Fitting an antibody Fv to a Brevundimonas protein

An aspartate on one of the target's loops is the most distinctive residue of this site, an acid in a surface otherwise marked by arginines, glycines and hydrophobic side chains. The target is a TIGR03067 domain-containing protein from Brevundimonas, possibly just one domain of it, and the binder is an antibody Fv. All structures and effects described here are computed predictions about the interface, and none has been measured.

Target sequence: MFASIIASVALALATPPNFQDASRDISAKHEQAPLAGRWTGVMGLGDTEHPINLWFDPDERAGRFQIIGLTSDRNPIQSVTRRGDIVTFTLPSNPVHEFRGTINGARLTGTVRIGGSSNRFSVQRVR

Starting binder: VH: QVQLQQSGAELSKPGASVKMSCKASGYTSDDLDIHWIKQRPGQGLEWIGYIESEFDEIEYNQNFKDKATLTADKSSSTAYMELSSLTSEDSAVYYCARDNYLYQYWGQGTTLTVSS VL: DIQLTQSPSSLAVSAGDNVTMSCKSSQSLLHSFFNKYLLAWYQQKPGQSPKLLIYWASTRYSGVPDRFTGSGSGTDFTLTISRVQVEDLAIYYCHQTFNGHTFGGGTKLEIK

Computed backbone of the complex, before any changes:
């Protein structure tokens, strides 16, 4: 969609000029930052941190997960749910890895529970 | 640095209730993920439950569901545990511990004595 | 519920000895994705809070001396302390987080 907000010619260095209407203002407030695509960052693993990749499919119901250097990139993500800015998803494992995070723009941060213990994770959209 | 500071020793009578606290400091996040553990004199460790303030999760050991009530105040970084209908079996040291992949940080413990 | 049985309940040794203590689980603690056992060991010195020593059965927590060694597979786990020092006087607890939370009954280590 071309957004034709009146461009601030001199200093529109922050964002491109686009235009919107009233329903778009409401949609921007409730329009959830996209989940689909690739995310990269870190996850706690024991008392260390490891780099990770996350991919969410275009329908945002499934995806893939990788611990870079430790696993392949073919580990499925399942049970993706989203309520507002809160995203929950799991790996098919026993006990289940449960990720619960808050999406804020291009960042997704939260906890991963592994049985009775948890670590933090923080990823940023690649694109 | 990271610290968990628990409230002081409690002396209570059977049938009463007591509320103890666990204040977290030295963290860069306001969020709490606090577990509570009981240790009776000369005995081992028993998990009571946890409370987590980022997503408002609480879980209890079944043995404590009618004994303990966990709450938290995110603005003061403090978790609370209330024990009700006290008996001599509740005399113990109670620890809080932060879940940062297992219990890497523990409070100093709160001693509860329930005298008959 | 998962039961953890520690043995012996206590032991006494001289400084410099090697010691071994056992933790047995009523069921496997193996996490299917990481291929790691969700079993930890804690040390509780007299008058102190417990401290994490070992997780995933054999991984030392940061700063733990290498004389503490965790091992085991299946349902049988072992903590070994080589060249025991006087400051190792403590009760040692195993802890599982595979399903719920269970602590073993503890093994008390005394130094003669």
């Amino acid at each position: 969609m071309f957004a034709s907000i009146i461009a601030s010619v001199a200093l529109a260095l922050a964002t491109p000029p686009n235009f919107q209407d009233a329903s778009r203002d409401i949609s921007a407030k409730h329009e959830q930052a996209p989940l689909a695509g690739r995310w990269t960052g870190v996850m706690g693993l024991g008392d260390t941190e490891h780099p990770i990749n996350l991919w969410f499919d275009p329908d945002e119901r499934a995806g893939r997960f990788q611990i870079i250097g430790l696993t392949s990139d073919r580990n499925p993500i399942q049970s993706v749910t989203r309520r507002g800015d809160i995203v929950t998803f799991t790996l098919p494992s026993n006990p289940v890895h449960e990720f619960r995070g808050t999406i804020n723009g291009a960042r997704l941060t939260g906890t991963v529970r592994i049985g009775g213990s948890s670590n933090r994770f923080s990823v940023q959209r690649v694109r | 640095q990271v610290q968990l500071q628990q409230s002081g020793a409690e002396l209570s009578k059977p049938g009463a209730s007591v509320k103890m606290s666990c204040k977290a400091s030295g963290y860069t996040s306001d969020d709490l993920d606090i577990h509570w553990i009981k240790q009776r004199p000369g005995q081992g460790l028993e998990w009571i439950g946890y409370i987590e303030s980022e997503f408002d999760e609480i879980e209890y050991n079944q043995n404590f569901k009618d004994k303990a009530t966990l709450t938290a105040d995110k603005s003061s970084s403090t978790a609370y545990m209330e024990l009700s209908s006290l008996t001599s079996e509740d005399s113990a040291v109670y620890y809080c511990a932060r879940d940062n992949y297992l219990y890497q940080y523990w409070g100093q413990g709160t001693t509860l004595t329930v005298s008959s | 519920d998962i039961q953890l049985t520690q043995s012996p309940s206590s032991l006494a040794v001289s400084a410099g000895d090697n010691v071994t203590m056992s933790c047995k689980s009523s069921q496997s603690l193996l996490h299917s994705f990481f291929n790691k056992y969700l079993l930890a060991w804690y040390q509780q010195k007299p008058g102190q809070s417990p401290k994490l020593l070992i997780y995933w059965a054999s991984t030392r927590y940061s700063g733990v001396p290498d004389r503490f060694t965790g091992s085991g597979s299946g349902t049988d786990f072992t903590l070994t302390i080589s060249r025991v020092q006087v400051e190792d006087l403590a009760i040692y607890y195993c802890h599982q987080t595979f399903n719920g939370h269970t602590f073993g009954g503890g093994t008390k280590l005394e130094i003669k």

Numbering runs sequentially along each chain rather than following an antibody scheme. Binder residues carry VH or VL, and all others belong to the target.

That aspartate is D47, and at the start it meets VL Y55, VL Y61 and VL S62. Nearby, VL F33 and VL F34 of CDR-L1 rest on a largely hydrophobic patch that includes L45, F65, I67, L91 and I114. VH D33, VH E54 and VH E57 form salt bridges with R113, R120 and R100 respectively, while CDR-H3 and CDR-L3 follow the stretch from G116 to N119. Each candidate is built on the best design so far and compared with it.

The first candidate, VH D99E, makes the binder less sticky toward the target in the model. The CDR-H3 aspartate hydrogen-bonds to both the backbone and the side chain of S118, whereas glutamate keeps only the backbone bond. Its neighbors VH Y101 and VH L102 also lose touch with S117. The charge is unchanged, so the extra methylene probably fits poorly this close to the target strand.

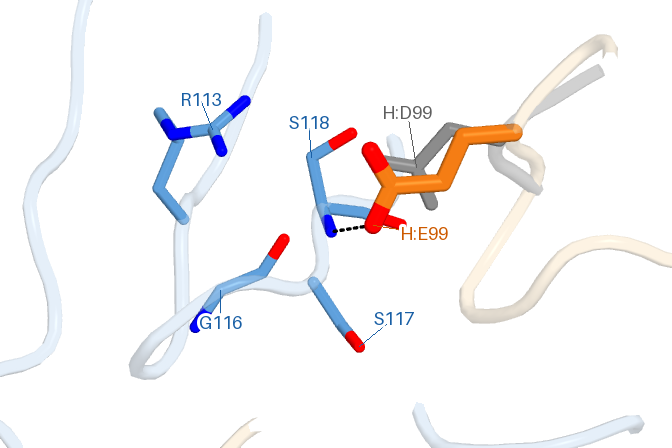
VH D99E beside target R113, G116, S117 and S118, with the old side chain in gray, the new one in orange and the target's residues in blue. These views use one predicted model apiece and draw its polar contacts as dashes; the text goes by what most predictions agree on, which may be fewer bonds.

For VL L38V, we'd expect weaker binding than with the starting design. Leucine lies against the ring of P95, but the shorter valine makes no lasting contact with the target. VL H31 also loses its hydrogen bond to the P95 backbone, which suggests that leucine's reach helps seat CDR-L1 on this loop.

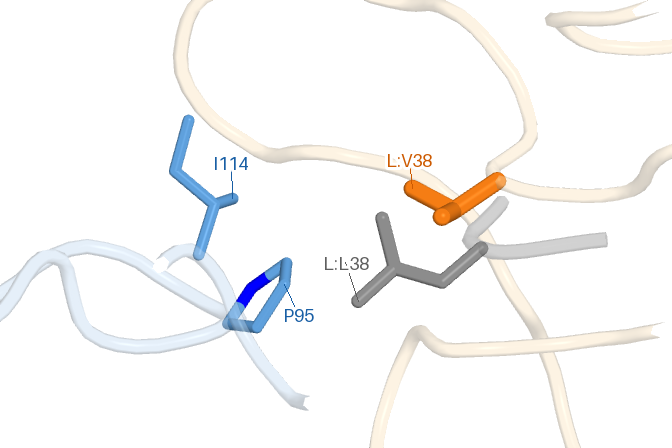
VL L38V with target P95 and I114.

If the binder acquires VL Y61D + VL T97S, the complex is predicted to be less stable. The tyrosine leans on D47, while its replacement makes no steady contact and brings a like charge toward that acid. At VL 97, serine keeps the backbone hydrogen bond to G116 but loses threonine's packing there. Either change could be responsible, since they arrive together.

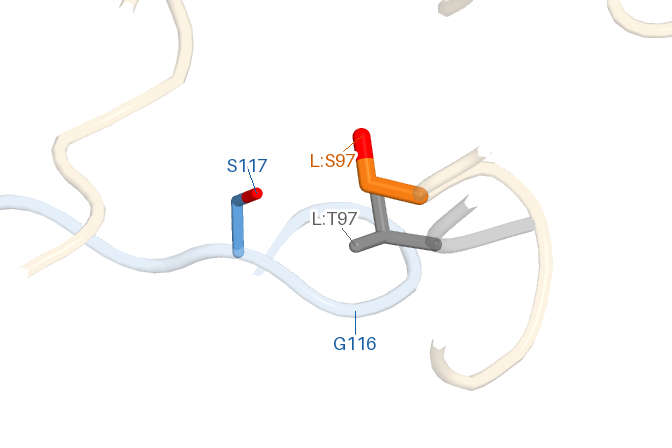
VL T97S with target G116 and S117.

The computed effect of VL T97I is to reduce binding. Isoleucine preserves the backbone bond and the packing on G116, and it reaches S117 as well. However, VH Y101 and VH L102 stop packing against S117. A larger hydrophobic group may crowd this small polar residue without offering it a hydrogen-bond partner.

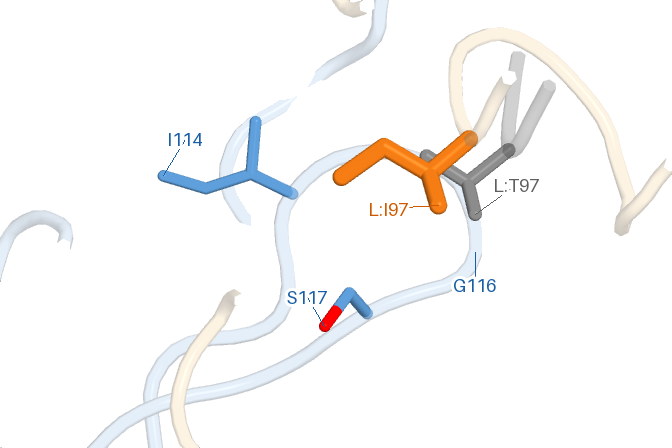
VL T97I with target I114, G116 and S117.

When VL T97D is modeled, the complex is stabilized. Aspartate retains threonine's contacts with G116 and adds a hydrogen bond to S117, and VH D99 now also lies against S118. A short polar side chain plausibly suits this spot better than isoleucine does. This candidate becomes the best design so far, and VL D97 is carried forward.

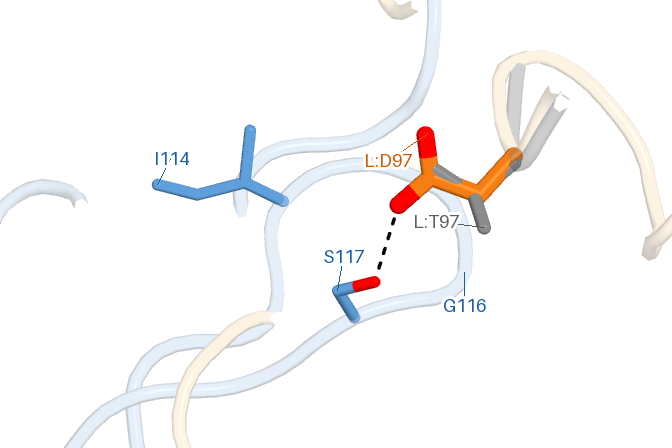
VL T97D with target I114, G116 and S117.

In the prediction, VH D33W + VH F55H leaves the binder far less sticky. Before the change, VH D33 pairs with R113 and hydrogen-bonds to S118, while VH F55 covers I86, R100 and G101. The variant cannot be placed reliably on the target, so its new contacts are unknown. Replacing a small acid with a bulky indole and a hydrophobic ring with a more polar one could each do harm, and the two effects cannot be separated.

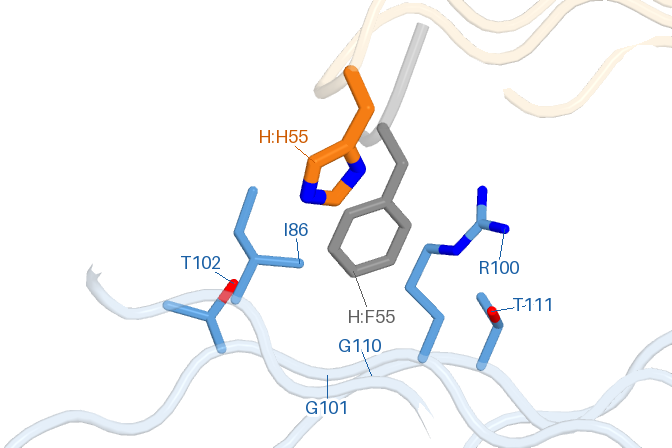
VH F55H, with the variant laid onto the earlier design's pose, near target I86, R100, G101, T102, G110 and T111.

With VH Y101G, binding is expected to be weaker than for the best design so far. The tyrosine spreads across G46, I114, S117 and N119, and glycine keeps only the main-chain hydrogen bond to S118. VH L102 picks up contact with G46, and new hydrogen bonds link VH Y50 to R113 and VH N100 to N119. In this setting, those gains apparently fail to make up for the ring.

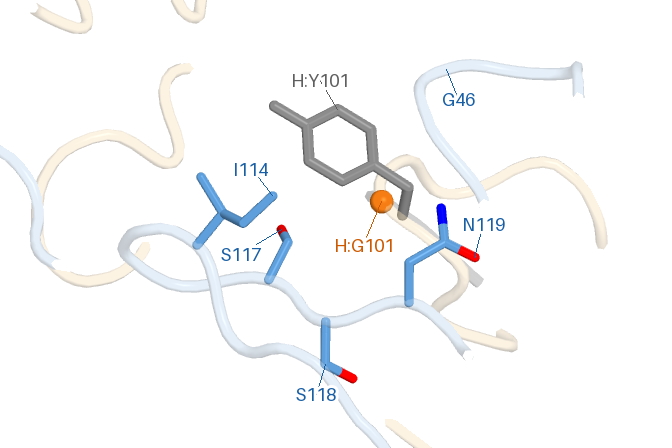
VH Y101G with target G46, I114, S117, S118 and N119.

Should the binder take on VH Y101G + VL H31D, the modeled complex becomes more stable. Glycine again holds only the backbone bond to S118, and VH L102 now lies against both G46 and D47. At VL 31, aspartate still touches P95 but trades histidine's hydrogen bond to that residue's backbone for one to the target's H97. A carboxylate is a natural partner for an imidazole, which may explain the gain.

Because the glycine alone is predicted to weaken binding, VL H31D is what turns the result around. It is never tried alone, so we cannot tell whether the glycine helps it or is merely tolerated. Both substitutions join VL D97 in the best design so far.

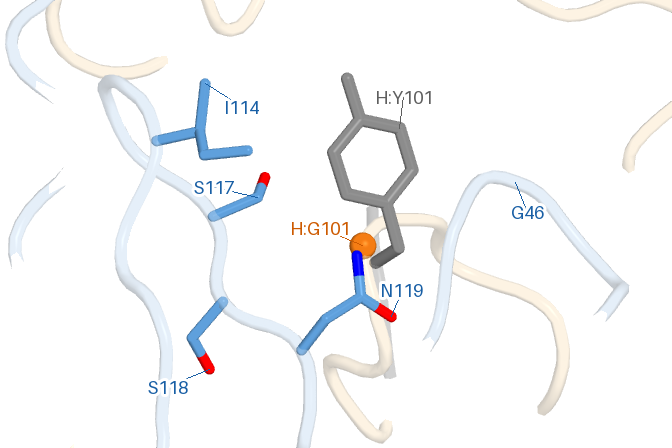
VH Y101G, from the candidate that also carries VL H31D, with target G46, I114, S117, S118 and N119.

VH D99N does essentially nothing to predicted binding, and it is not kept. Asparagine holds on to the S118 backbone and swaps the hydrogen bond with the S118 side chain for one with S117. Taken with the glutamate result, this suggests that length matters more here than charge, although the two are tried in different backgrounds.

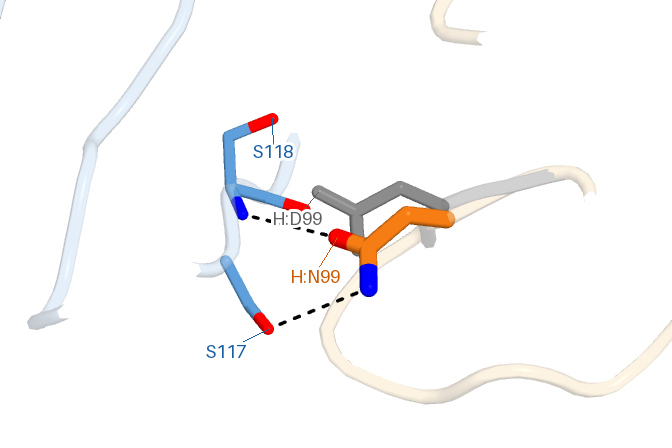
VH D99N, with the old binder laid onto the new pose, beside target S117 and S118.

Modeling VL S32T leaves the stability of the complex about where it was. Serine and threonine make the same hydrogen bonds to the backbone of N94, and the added methyl finds no new contact. The serine stays.

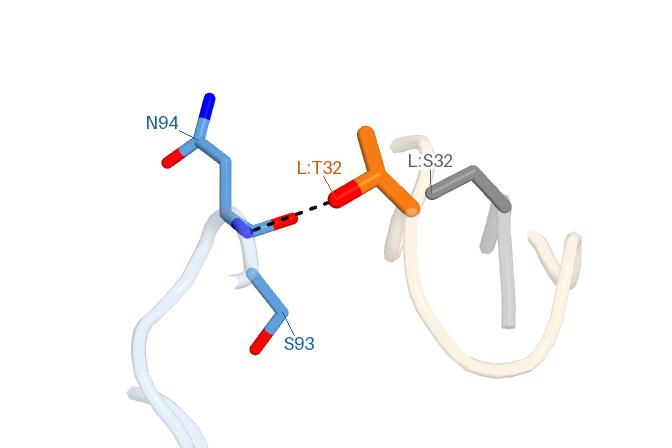
VL S32T with target S93 and N94.

VL D97S makes the modeled binder no more or less sticky. Serine keeps the main-chain bond to G116 but gives up aspartate's contacts with S117. Meanwhile VH D99 gains a hydrogen bond to S117 and VL H101 settles against it, which may compensate. The aspartate is retained, though it appears dispensable in this background. That hints that VL Y61D caused the earlier loss with VL T97S, but the surrounding design has since changed.

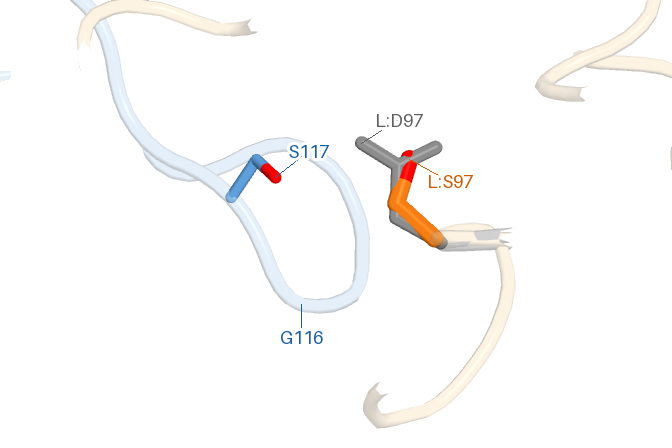
VL D97S with target G116 and S117.

For VL F33Y, we'd expect binding on par with the best design so far. Both rings sit among F65, I67, T71, N75, L91 and H97. Tyrosine also reaches S93, but its hydroxyl gains no hydrogen bond, so the shared aromatic ring probably does the work. Phenylalanine remains in place.

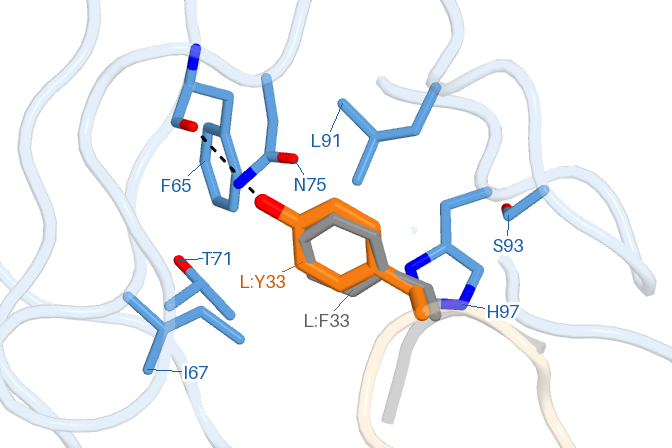
VL F33Y with target F65, I67, T71, N75, L91, S93 and H97.

Given VL S32T + VL F34Y, the complex is predicted to be about as stable as before. Threonine again reproduces serine's bonds to N94, and tyrosine covers L45, I67, H97 and I114 just as phenylalanine does. This part of the patch also seems to accept a hydroxyl without rewarding it. Neither substitution is carried forward.

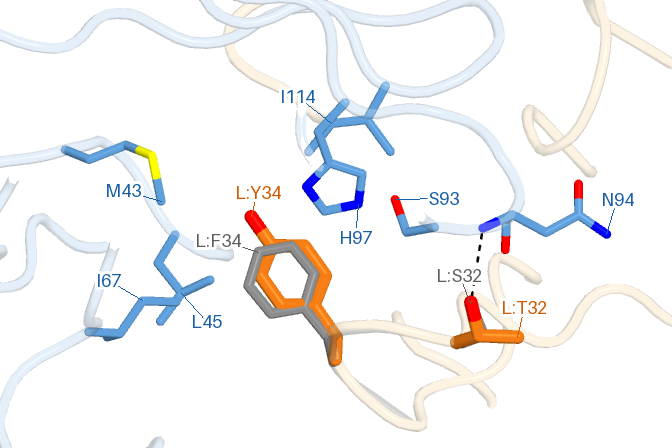
VL F34Y and VL S32T with target M43, L45, I67, S93, N94, H97 and I114.

VH F55E + VL Y55T sharply reduces predicted binding. The phenylalanine spans I86, R100, G101, G110 and T111, while glutamate touches only R100. It forms a salt bridge there, but VH E57 loses its own, so one pairing simply replaces another. On VL, threonine loses all of tyrosine's packing on G46 and D47, along with the hydrogen bonds to D47. The binder also shifts on the target. Removing either ring could account for the damage, and the candidate is dropped.

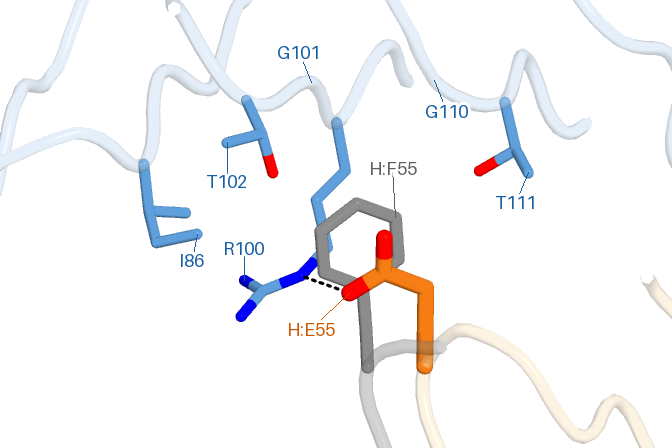
VH F55E with target I86, R100, G101, T102, G110 and T111.

The best design overall carries VH Y101G + VL H31D + VL T97D. It is predicted to bind far better than the starting design, and its interface is modeled with confidence.

Final binder: VH: QVQLQQSGAELSKPGASVKMSCKASGYTSDDLDIHWIKQRPGQGLEWIGYIESEFDEIEYNQNFKDKATLTADKSSSTAYMELSSLTSEDSAVYYCARDNGLYQYWGQGTTLTVSS VL: DIQLTQSPSSLAVSAGDNVTMSCKSSQSLLDSFFNKYLLAWYQQKPGQSPKLLIYWASTRYSGVPDRFTGSGSGTDFTLTISRVQVEDLAIYYCHQDFNGHTFGGGTKLEIK

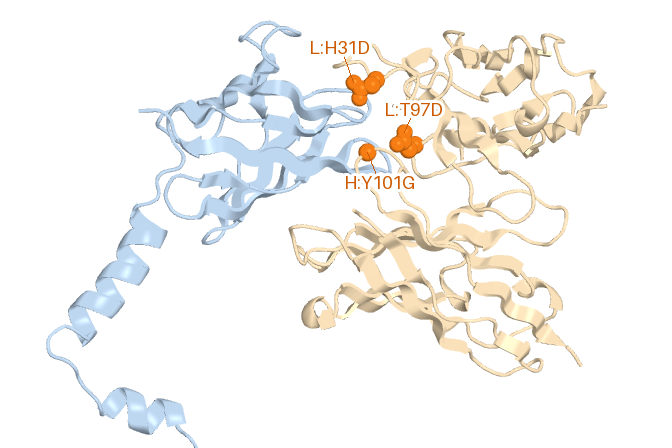
The whole final complex, with the target in pale blue, the binder in pale orange and the side chains that differ from the start as orange spheres.

For this target, the predictions favor short polar side chains along G116 to S118: aspartate or asparagine at VH 99, and aspartate at VL 97, where serine also serves in the final background. They favor an aspartate at VL 31 facing the target's H97, at least alongside VH G101. The hydrophobic patch takes phenylalanine or tyrosine at VL 33 and VL 34, P95 prefers the reach of leucine at VL 38, and serine or threonine at VL 32 can hold the N94 backbone.

The best model also keeps VH D33, VH E54 and VH E57 against the arginines, VH F55 over I86 and R100, and VL Y55 and VL Y61 at D47. Evidence for these is less direct, since they are changed only in pairs or not at all. The predictions argue against a longer acid at VH 99, a bulky hydrophobic group at VL 97, glycine at VH 101 without the VL 31 aspartate, and combinations that trade the aromatic rings near R100 or D47 for more polar side chains.